User: The target is CutA, a divalent-cation tolerance protein from Actinomycetota, and the binder is a nanobody. Where do they meet?

Target sequence: MTDPICEVIITGPDPDWLASFTHALVNDRLAACGHNIAPIRSIYRWAGVVHDACEARVALHTRSSCVAAIVERANREHPYEVPCVIATPIVEANPAYEAWILEETAG

Starting nanobody: EVQLVESGGGLVQPGGSLRLSCAASGFNFLFYYMYWVRQAPGKGLEWVSEISEIGTTKKYADSVEGRFTISRDNAKNTLYLQMNSLRPEDTAVYYCAKGGSPRSKKKEPFDSRGQGTLVTVSS

Structure prediction before any mutation:
């Protein structure tokens, strides 16, 4: 029965955009929740240049079977050419919390 | 709605200095690259300078490098351009503009700019 659960990290250029994207994912049951934080200081290389920028970041909790749909949505809707969408397995969790994640992402 | 209000222009002699300001509201100023662009009489828009969100990356057009300094005060939502050693060819209406991340799919429309402030450099 148990679909594995995971944490999905997404970054974005603006906290309001990322919060709206998170709202859409939760409304569509692609994530149970998303913990949004900003600002984050982002240091990265792009097109041969090292950048030092401000971004927003969300940690989503969802089932692993939702990750492909989240990636597809980000590739379609995210303003970046190569959006950060990464999933890390949750190896242990409060059982009631895990059950809640699975319930809110049943679709 | 995005609002950008430029100020600080005026008439100066060659070799003089001016400091332009741009007051920003209606968006999360900290999260956007900001730009100065200018339009000389009878010419198109010319990119002058850009500054990253936290101010650590600054770039200038070759024509102004070494004479102009871009800066920002994120606590006051204000962008600045210090213009030194001004020349007659710097005469233009100067606009501040809001941009996006270098990683954006959509490369750089200045999707908002103010009404501009006139800088006239003549003897």
């Amino acid at each position: 029965m148990t679909d594995p659960i995971c944490e999905v990290i997404i970054t974005g250029p603006d906290p309001d955009w990322l919060a709206s994207f998170t709202h859409a994912l939760v409304n569509d049951r692609l994530a149970a929740c998303g913990h949004n934080i900003a600002p984050i200081r982002s240091i990265y290389r792009w097109a041969g240049v090292v950048h030092d920028a401000c971004e927003a970041r969300v940690a989503l909790h969802t089932r692993s079977s939702c990750v492909a749909a989240i990636v597809e949505r980000a590739n379609r809707e995210h303003p970046y050419e190569v959006p950060c969408v990464i999933a890390t397995p949750i190896v242990e969790a409060n059982p009631a919390y895990e059950a809640w994640i699975l319930e809110e992402t049943a679709g | 709605e995005v609002q950008l209000v430029e100020s600080g222009g005026g008439l100066v002699q060659p070799g003089g200095s001016l400091r332009l300001s741009c007051a920003a509201s209606g968006f999360n100023f900290l999260f956007y690259y900001m730009y100065w662009v200018r339009q000389a009489p009878g010419k198109g828009l010319e990119w002058v300078s850009e500054i990253s969100e936290i101010g650590t990356t600054k770039k200038y057009a070759d024509s102004v490098e070494g004479r102009f300094t871009i800066s920002r005060d994120n606590a006051k939502n204000t962008l600045y351009l210090q213009m030194n050693s001004l020349r007659p060819e710097d005469t233009a209406v100067y606009y501040c503009a809001k941009g996006g991340s270098p990683r954006s799919k959509k490369k750089e429309p200045f999707d908002s700019r103010g009404q501009g402030t006139l800088v006239t450099v003549s003897s």

Reply: The site spans the target's strands around R41 to W46 and H51 to E55, the stretch from P13 to D16, and a helix end and loop from N75 to E81. Numbering is sequential along each chain and follows no antibody scheme. All structures and binding changes here are computed, with no measurement to confirm them.

User: What does the binder mutation T56→G do in CDR2?

Reply: The mutant ranks worse than the starting design, which stays the incumbent, meaning the best so far. T56 only grazes the target's R41 and D52, and the mutant has no reliable pose, so contacts explain little. Glycine may make the loop too flexible.

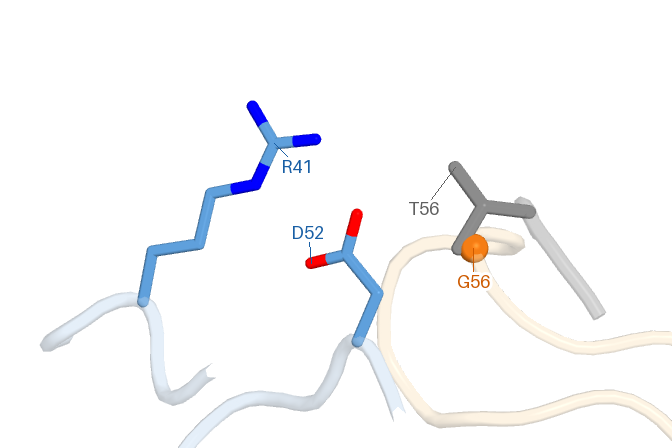
T56→G beside target R41 and D52, with the old side chain gray, the new residue orange and the target's residues blue. The close-ups each come from a single predicted structure, whose polar contacts are dashed; the description keeps to bonds found in a majority of the models.

User: And R103→I, in CDR3?

Reply: Computed binding goes down. The arginine lies against the target's Y44, W46 and Y80, forms a salt bridge with its E55, and shares a backbone hydrogen bond with its E81. The mutant cannot be placed confidently, but a short, branched, neutral side chain presumably lacks the reach and charge for this spot.

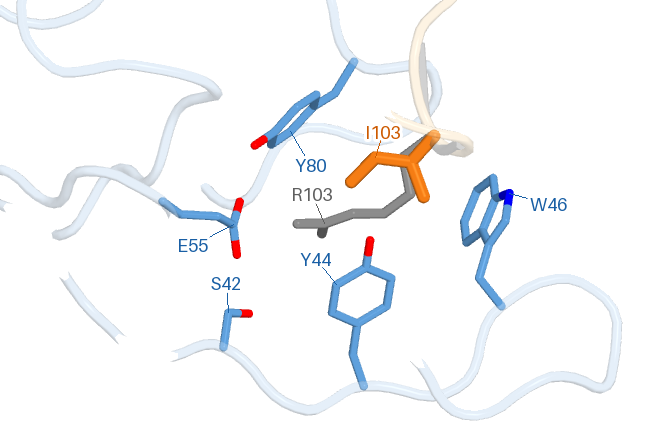
R103→I among target Y44, W46, E55 and Y80.

User: How about K105→Y in the same loop?

Reply: It is predicted to be harmful. K105 hydrogen-bonds to the backbone of target N75 and H78, pairs its own backbone with that of target P79, and rests along P79 to E81. The mutant's pose is uncertain, though tyrosine seems a poor substitute for a flexible amine that can reach backbone carbonyls.

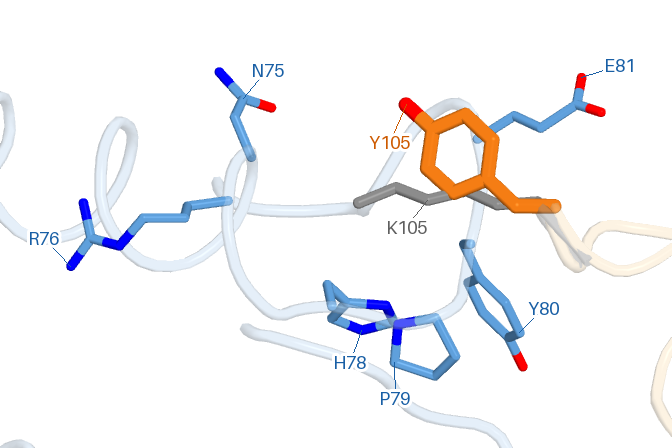
K105→Y near target N75 and H78 to E81.

User: What happens with I54→F, in CDR2?

Reply: This mutant ranks better and becomes the incumbent. Isoleucine touches the target's R41 and D52, whereas phenylalanine keeps R41 and trades D52 for A53 and C54. The binder's N28 also gains contact with target P15. A broad, flat ring probably covers this strand surface more fully.

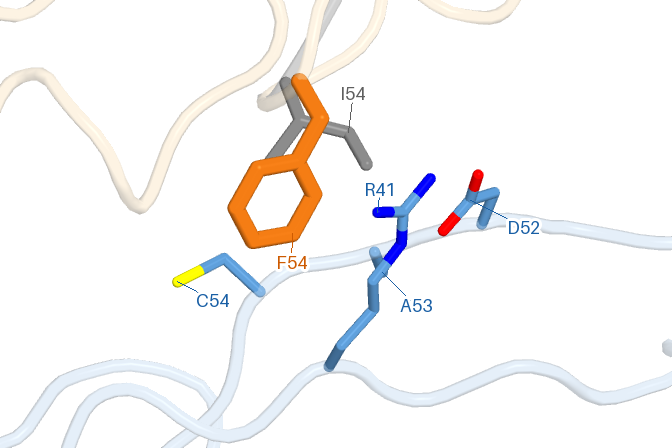
I54→F against target R41, D52, A53 and C54.

User: With F54 in place, what does F31→Y do in CDR1?

Reply: It is predicted to be harmless, ranking about the same, so the incumbent keeps F31. Both rings sit against the target's P15, P39, C54 and E55. Contact with target A38 goes, as does a hydrogen bond from binder R103 to target Y44, but the preserved ring packing appears to be enough.

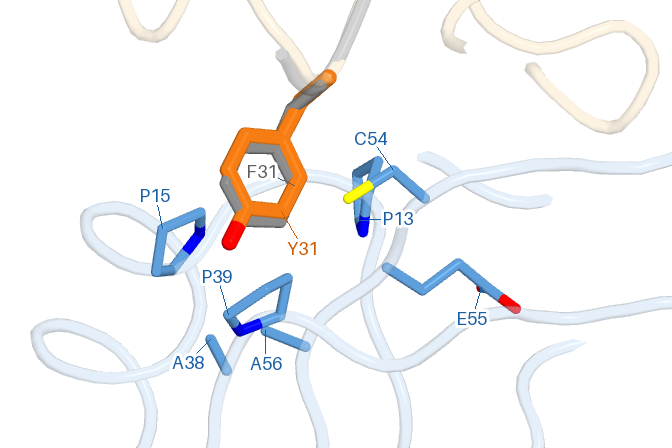
F31→Y among target P15, A38, P39, C54 and E55.

User: What about F54→G?

Reply: Computed binding falls sharply. The ring's packing on target R41, A53 and C54 disappears, and glycine makes no lasting contact. Hydrogen bonds from binder T56 to target D52 and from binder R103 to target Y44 also vanish, suggesting that the ring helps seat other parts of the interface.

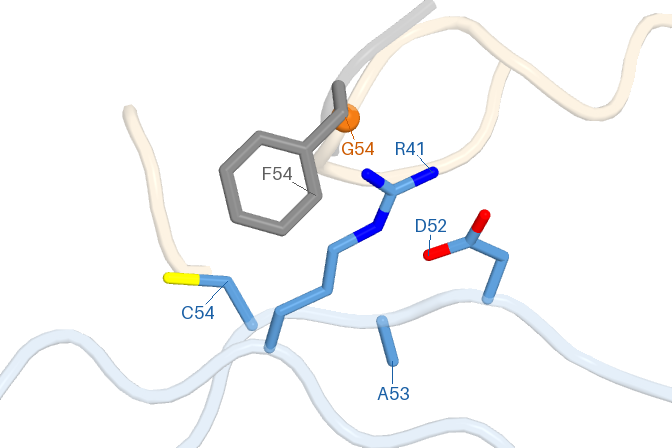
F54→G beside target R41, D52, A53 and C54.

User: How does N28→S fare in CDR1?

Reply: It is expected to reduce affinity. In the incumbent, N28 hydrogen-bonds to the target's D14 and D16 and leans on its P15. Serine merely brushes P15 and D16, probably being too short to bridge the aspartates. A new contact between binder F31 and target D14 does not make up the loss.

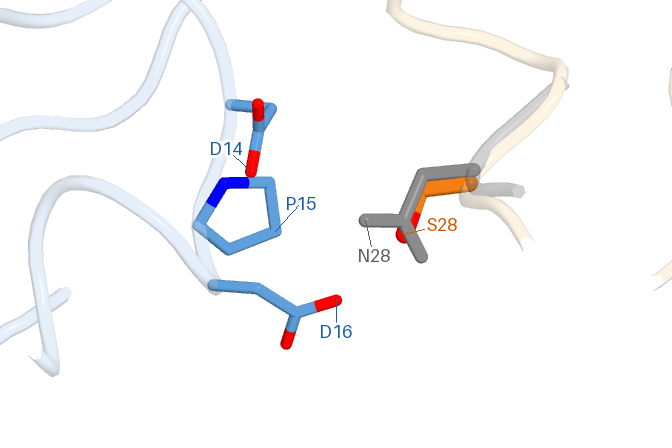
N28→S next to target D14, P15 and D16.

User: And F31→V?

Reply: The mutant ranks far worse. No dependable pose emerges to compare with phenylalanine's fit among target P15, A38, P39, C54 and E55. Since tyrosine is tolerated and valine is not, this proline-lined patch seems to need an aromatic ring, with hydrophobicity alone falling short.

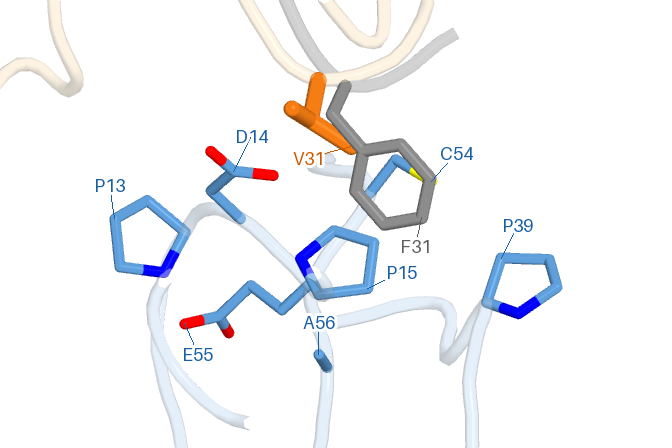
F31→V among target P15, P39, C54 and E55.

User: What does valine do in CDR2, as F54→V?

Reply: This mutant is predicted to bind much more weakly. Where the ring covers target R41, A53 and C54, valine just skims D52 and C54. The binder's N28, E53 and T56 also lose their contacts with target P15, C54 and D52, respectively. Valine is likely too small to fill the space.

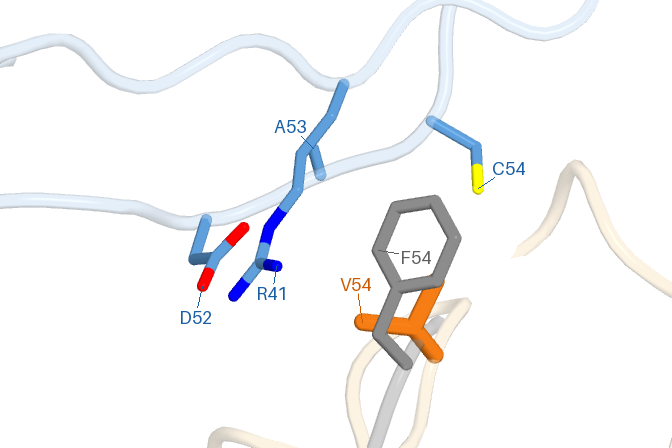
F54→V facing target R41, D52, A53 and C54.

User: And F54→D?

Reply: It ranks far worse, and its placement on the target is unresolved. Although target R41 might seem a partner for an acid, aspartate gives up the ring's nonpolar surface and would bring negative charge near target D52. Either could contribute.

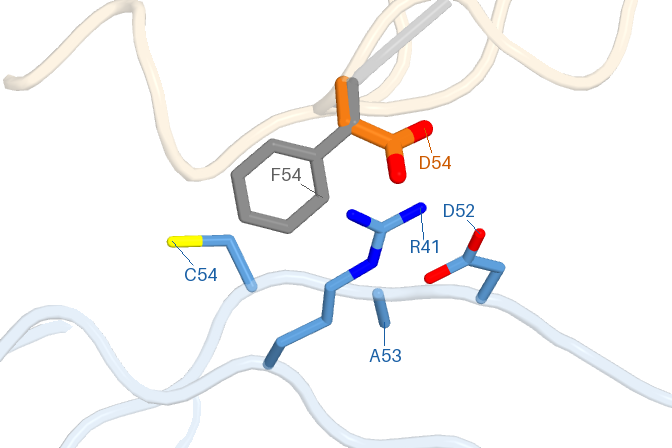
F54→D laid onto the earlier design's pose, with target R41, D52, A53 and C54.

User: What comes of K107→G, in CDR3?

Reply: Computed binding goes down. The lysine forms a salt bridge with target E81, while glycine has no persistent contact. Losing that charge pair is the simplest explanation, although a looser loop may also matter.

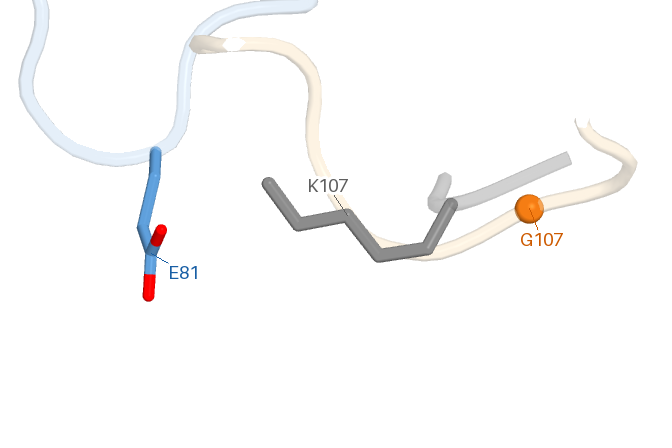
K107→G opposite target E81.

User: And glycine nearby, with R103→G?

Reply: That is expected to reduce affinity greatly. The incumbent's arginine hydrogen-bonds to target Y44 and Y80, in addition to its aromatic packing and its salt bridge to target E55. The mutant yields no trustworthy pose, but glycine has no side chain to supply any of these.

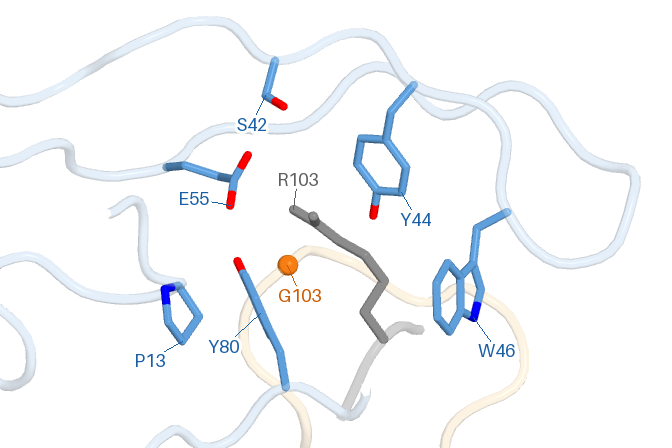
R103→G laid onto the earlier design's pose, with target Y44, W46, E55 and Y80.

User: What does Y33→E do in CDR1?

Reply: It is predicted to be helpful, and the incumbent now carries both E33 and F54. The tyrosine hardly reaches target H51, and glutamate makes no stable contact with the target, so the contacts do not explain the gain.

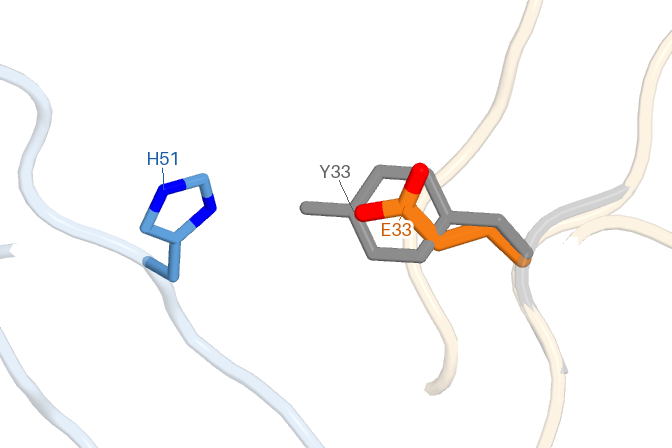
Y33→E near target H51.

User: On that background, how does E53→L fare in CDR2?

Reply: Computed binding drops steeply. The binder's E53 rests against target A53 and C54, and the leucine mutant cannot be positioned with confidence. That packing alone does not account for the loss. Glutamate's charge or unbranched stem may matter, even without a salt bridge to the target.

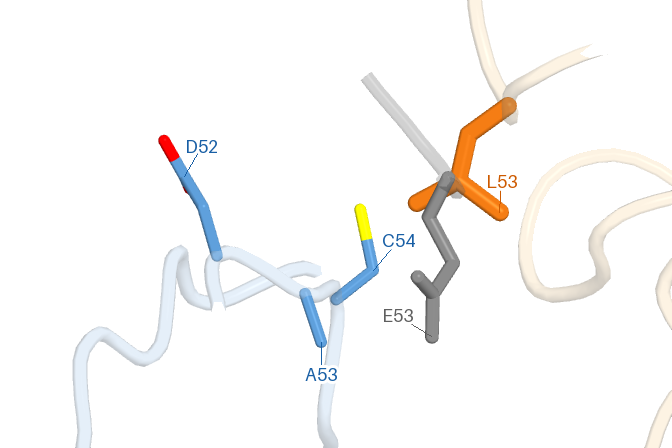
E53→L alongside target D52, A53 and C54.

User: What about F54→M?

Reply: The mutant ranks worse. Methionine holds on to target C54 but loses the ring's contacts with target R41 and A53. A flexible nonpolar chain apparently replaces only part of what a rigid aromatic face provides.

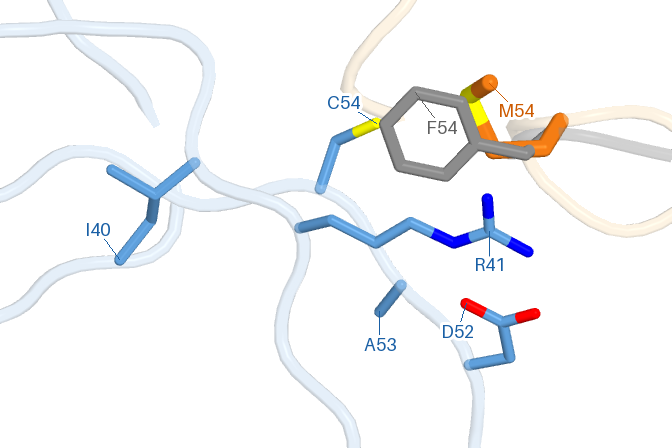
F54→M beside target I40, R41, D52, A53 and C54.

User: And R103→W?

Reply: It is predicted to bind far more weakly. Tryptophan still nestles against target Y44, W46 and Y80 and keeps the backbone bond to target E81. Missing are the salt bridge to target E55 and the hydrogen bond to Y80. Together with the isoleucine and glycine mutants, this suggests that the aromatic pocket needs arginine's charged tip as well as packing.

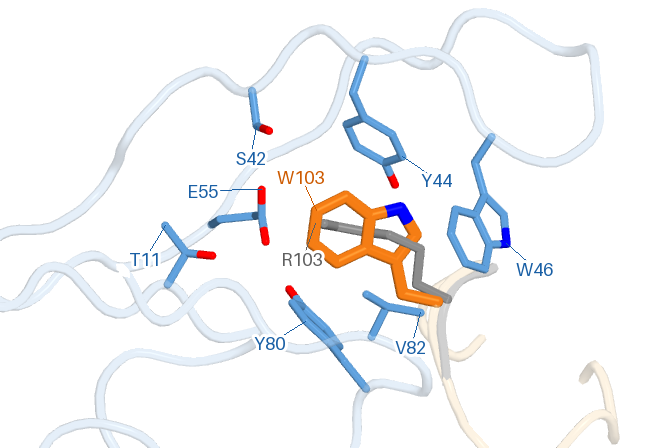
R103→W among target Y44, W46, E55 and Y80.

User: How does S101→M do, also in CDR3?

Reply: It is predicted to be harmful. Serine lightly touches target Y44 and Y80, whereas methionine packs against target P13. The new contact does not explain the decline, though the extra bulk might disturb the loop that presents the binder's R103.

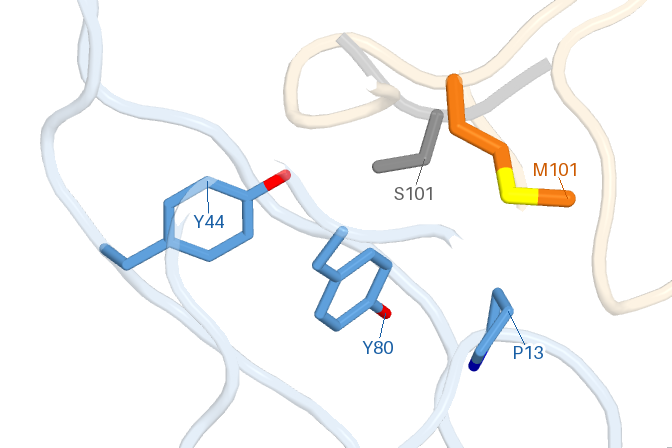
S101→M near target P13, Y44 and Y80.

User: What does K105→Y do now that E33 and F54 are present?

Reply: It ranks worse here too. Tyrosine retains the backbone bond to target P79 and the packing on target Y80 and E81, but loses the packing on P79 and the hydrogen bonds to the backbone of target N75 and H78. This supports the idea that lysine's amine suits the carbonyls at the helix end.

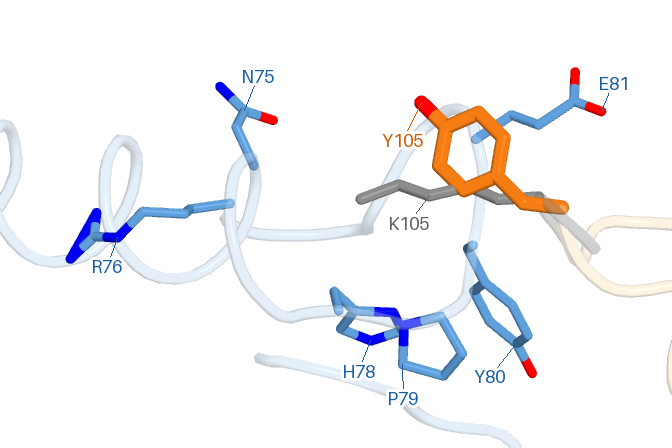
K105→Y beside target N75, H78, P79, Y80 and E81.

User: Which design is best overall?

Reply: The incumbent carrying I54→F and Y33→E. It ranks far better than the start, and its interface is predicted with confidence.

Final nanobody: EVQLVESGGGLVQPGGSLRLSCAASGFNFLFYEMYWVRQAPGKGLEWVSEISEFGTTKKYADSVEGRFTISRDNAKNTLYLQMNSLRPEDTAVYYCAKGGSPRSKKKEPFDSRGQGTLVTVSS

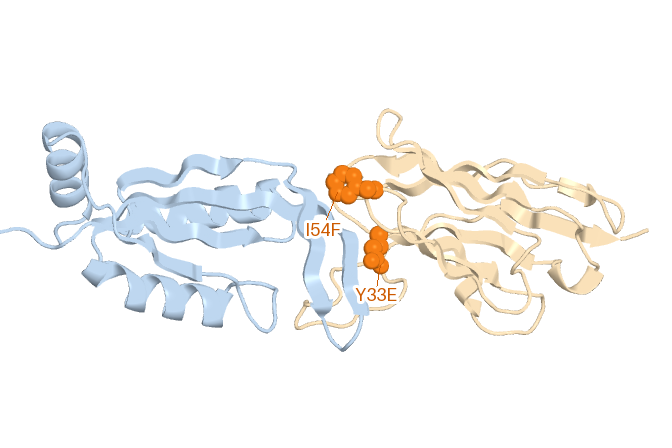
The whole final complex, with the target pale blue, the binder pale orange and the changed side chains, E33 and F54, as orange spheres.

User: So what does this target want from a binder?

Reply: In CDR3, the predictions favor long, positive side chains: R103 for the target's aromatic pocket and E55, K105 for the backbone of its N75 and H78, and K107 for its E81. They favor aromatic rings on the neighbouring patches, with phenylalanine at binder position 54 and phenylalanine or tyrosine at 31. The binder's N28 supplies hydrogen bonds to target D14 and D16. Its E33, E53, T56 and S101 are also preferred over the alternatives tried, for less clear reasons.

The predictions argue against replacing those rings with smaller or more flexible side chains, cutting contact residues back to glycine, and exchanging the binder's charged E53, R103 or K105 for hydrophobic or aromatic residues, even where much of the packing survives.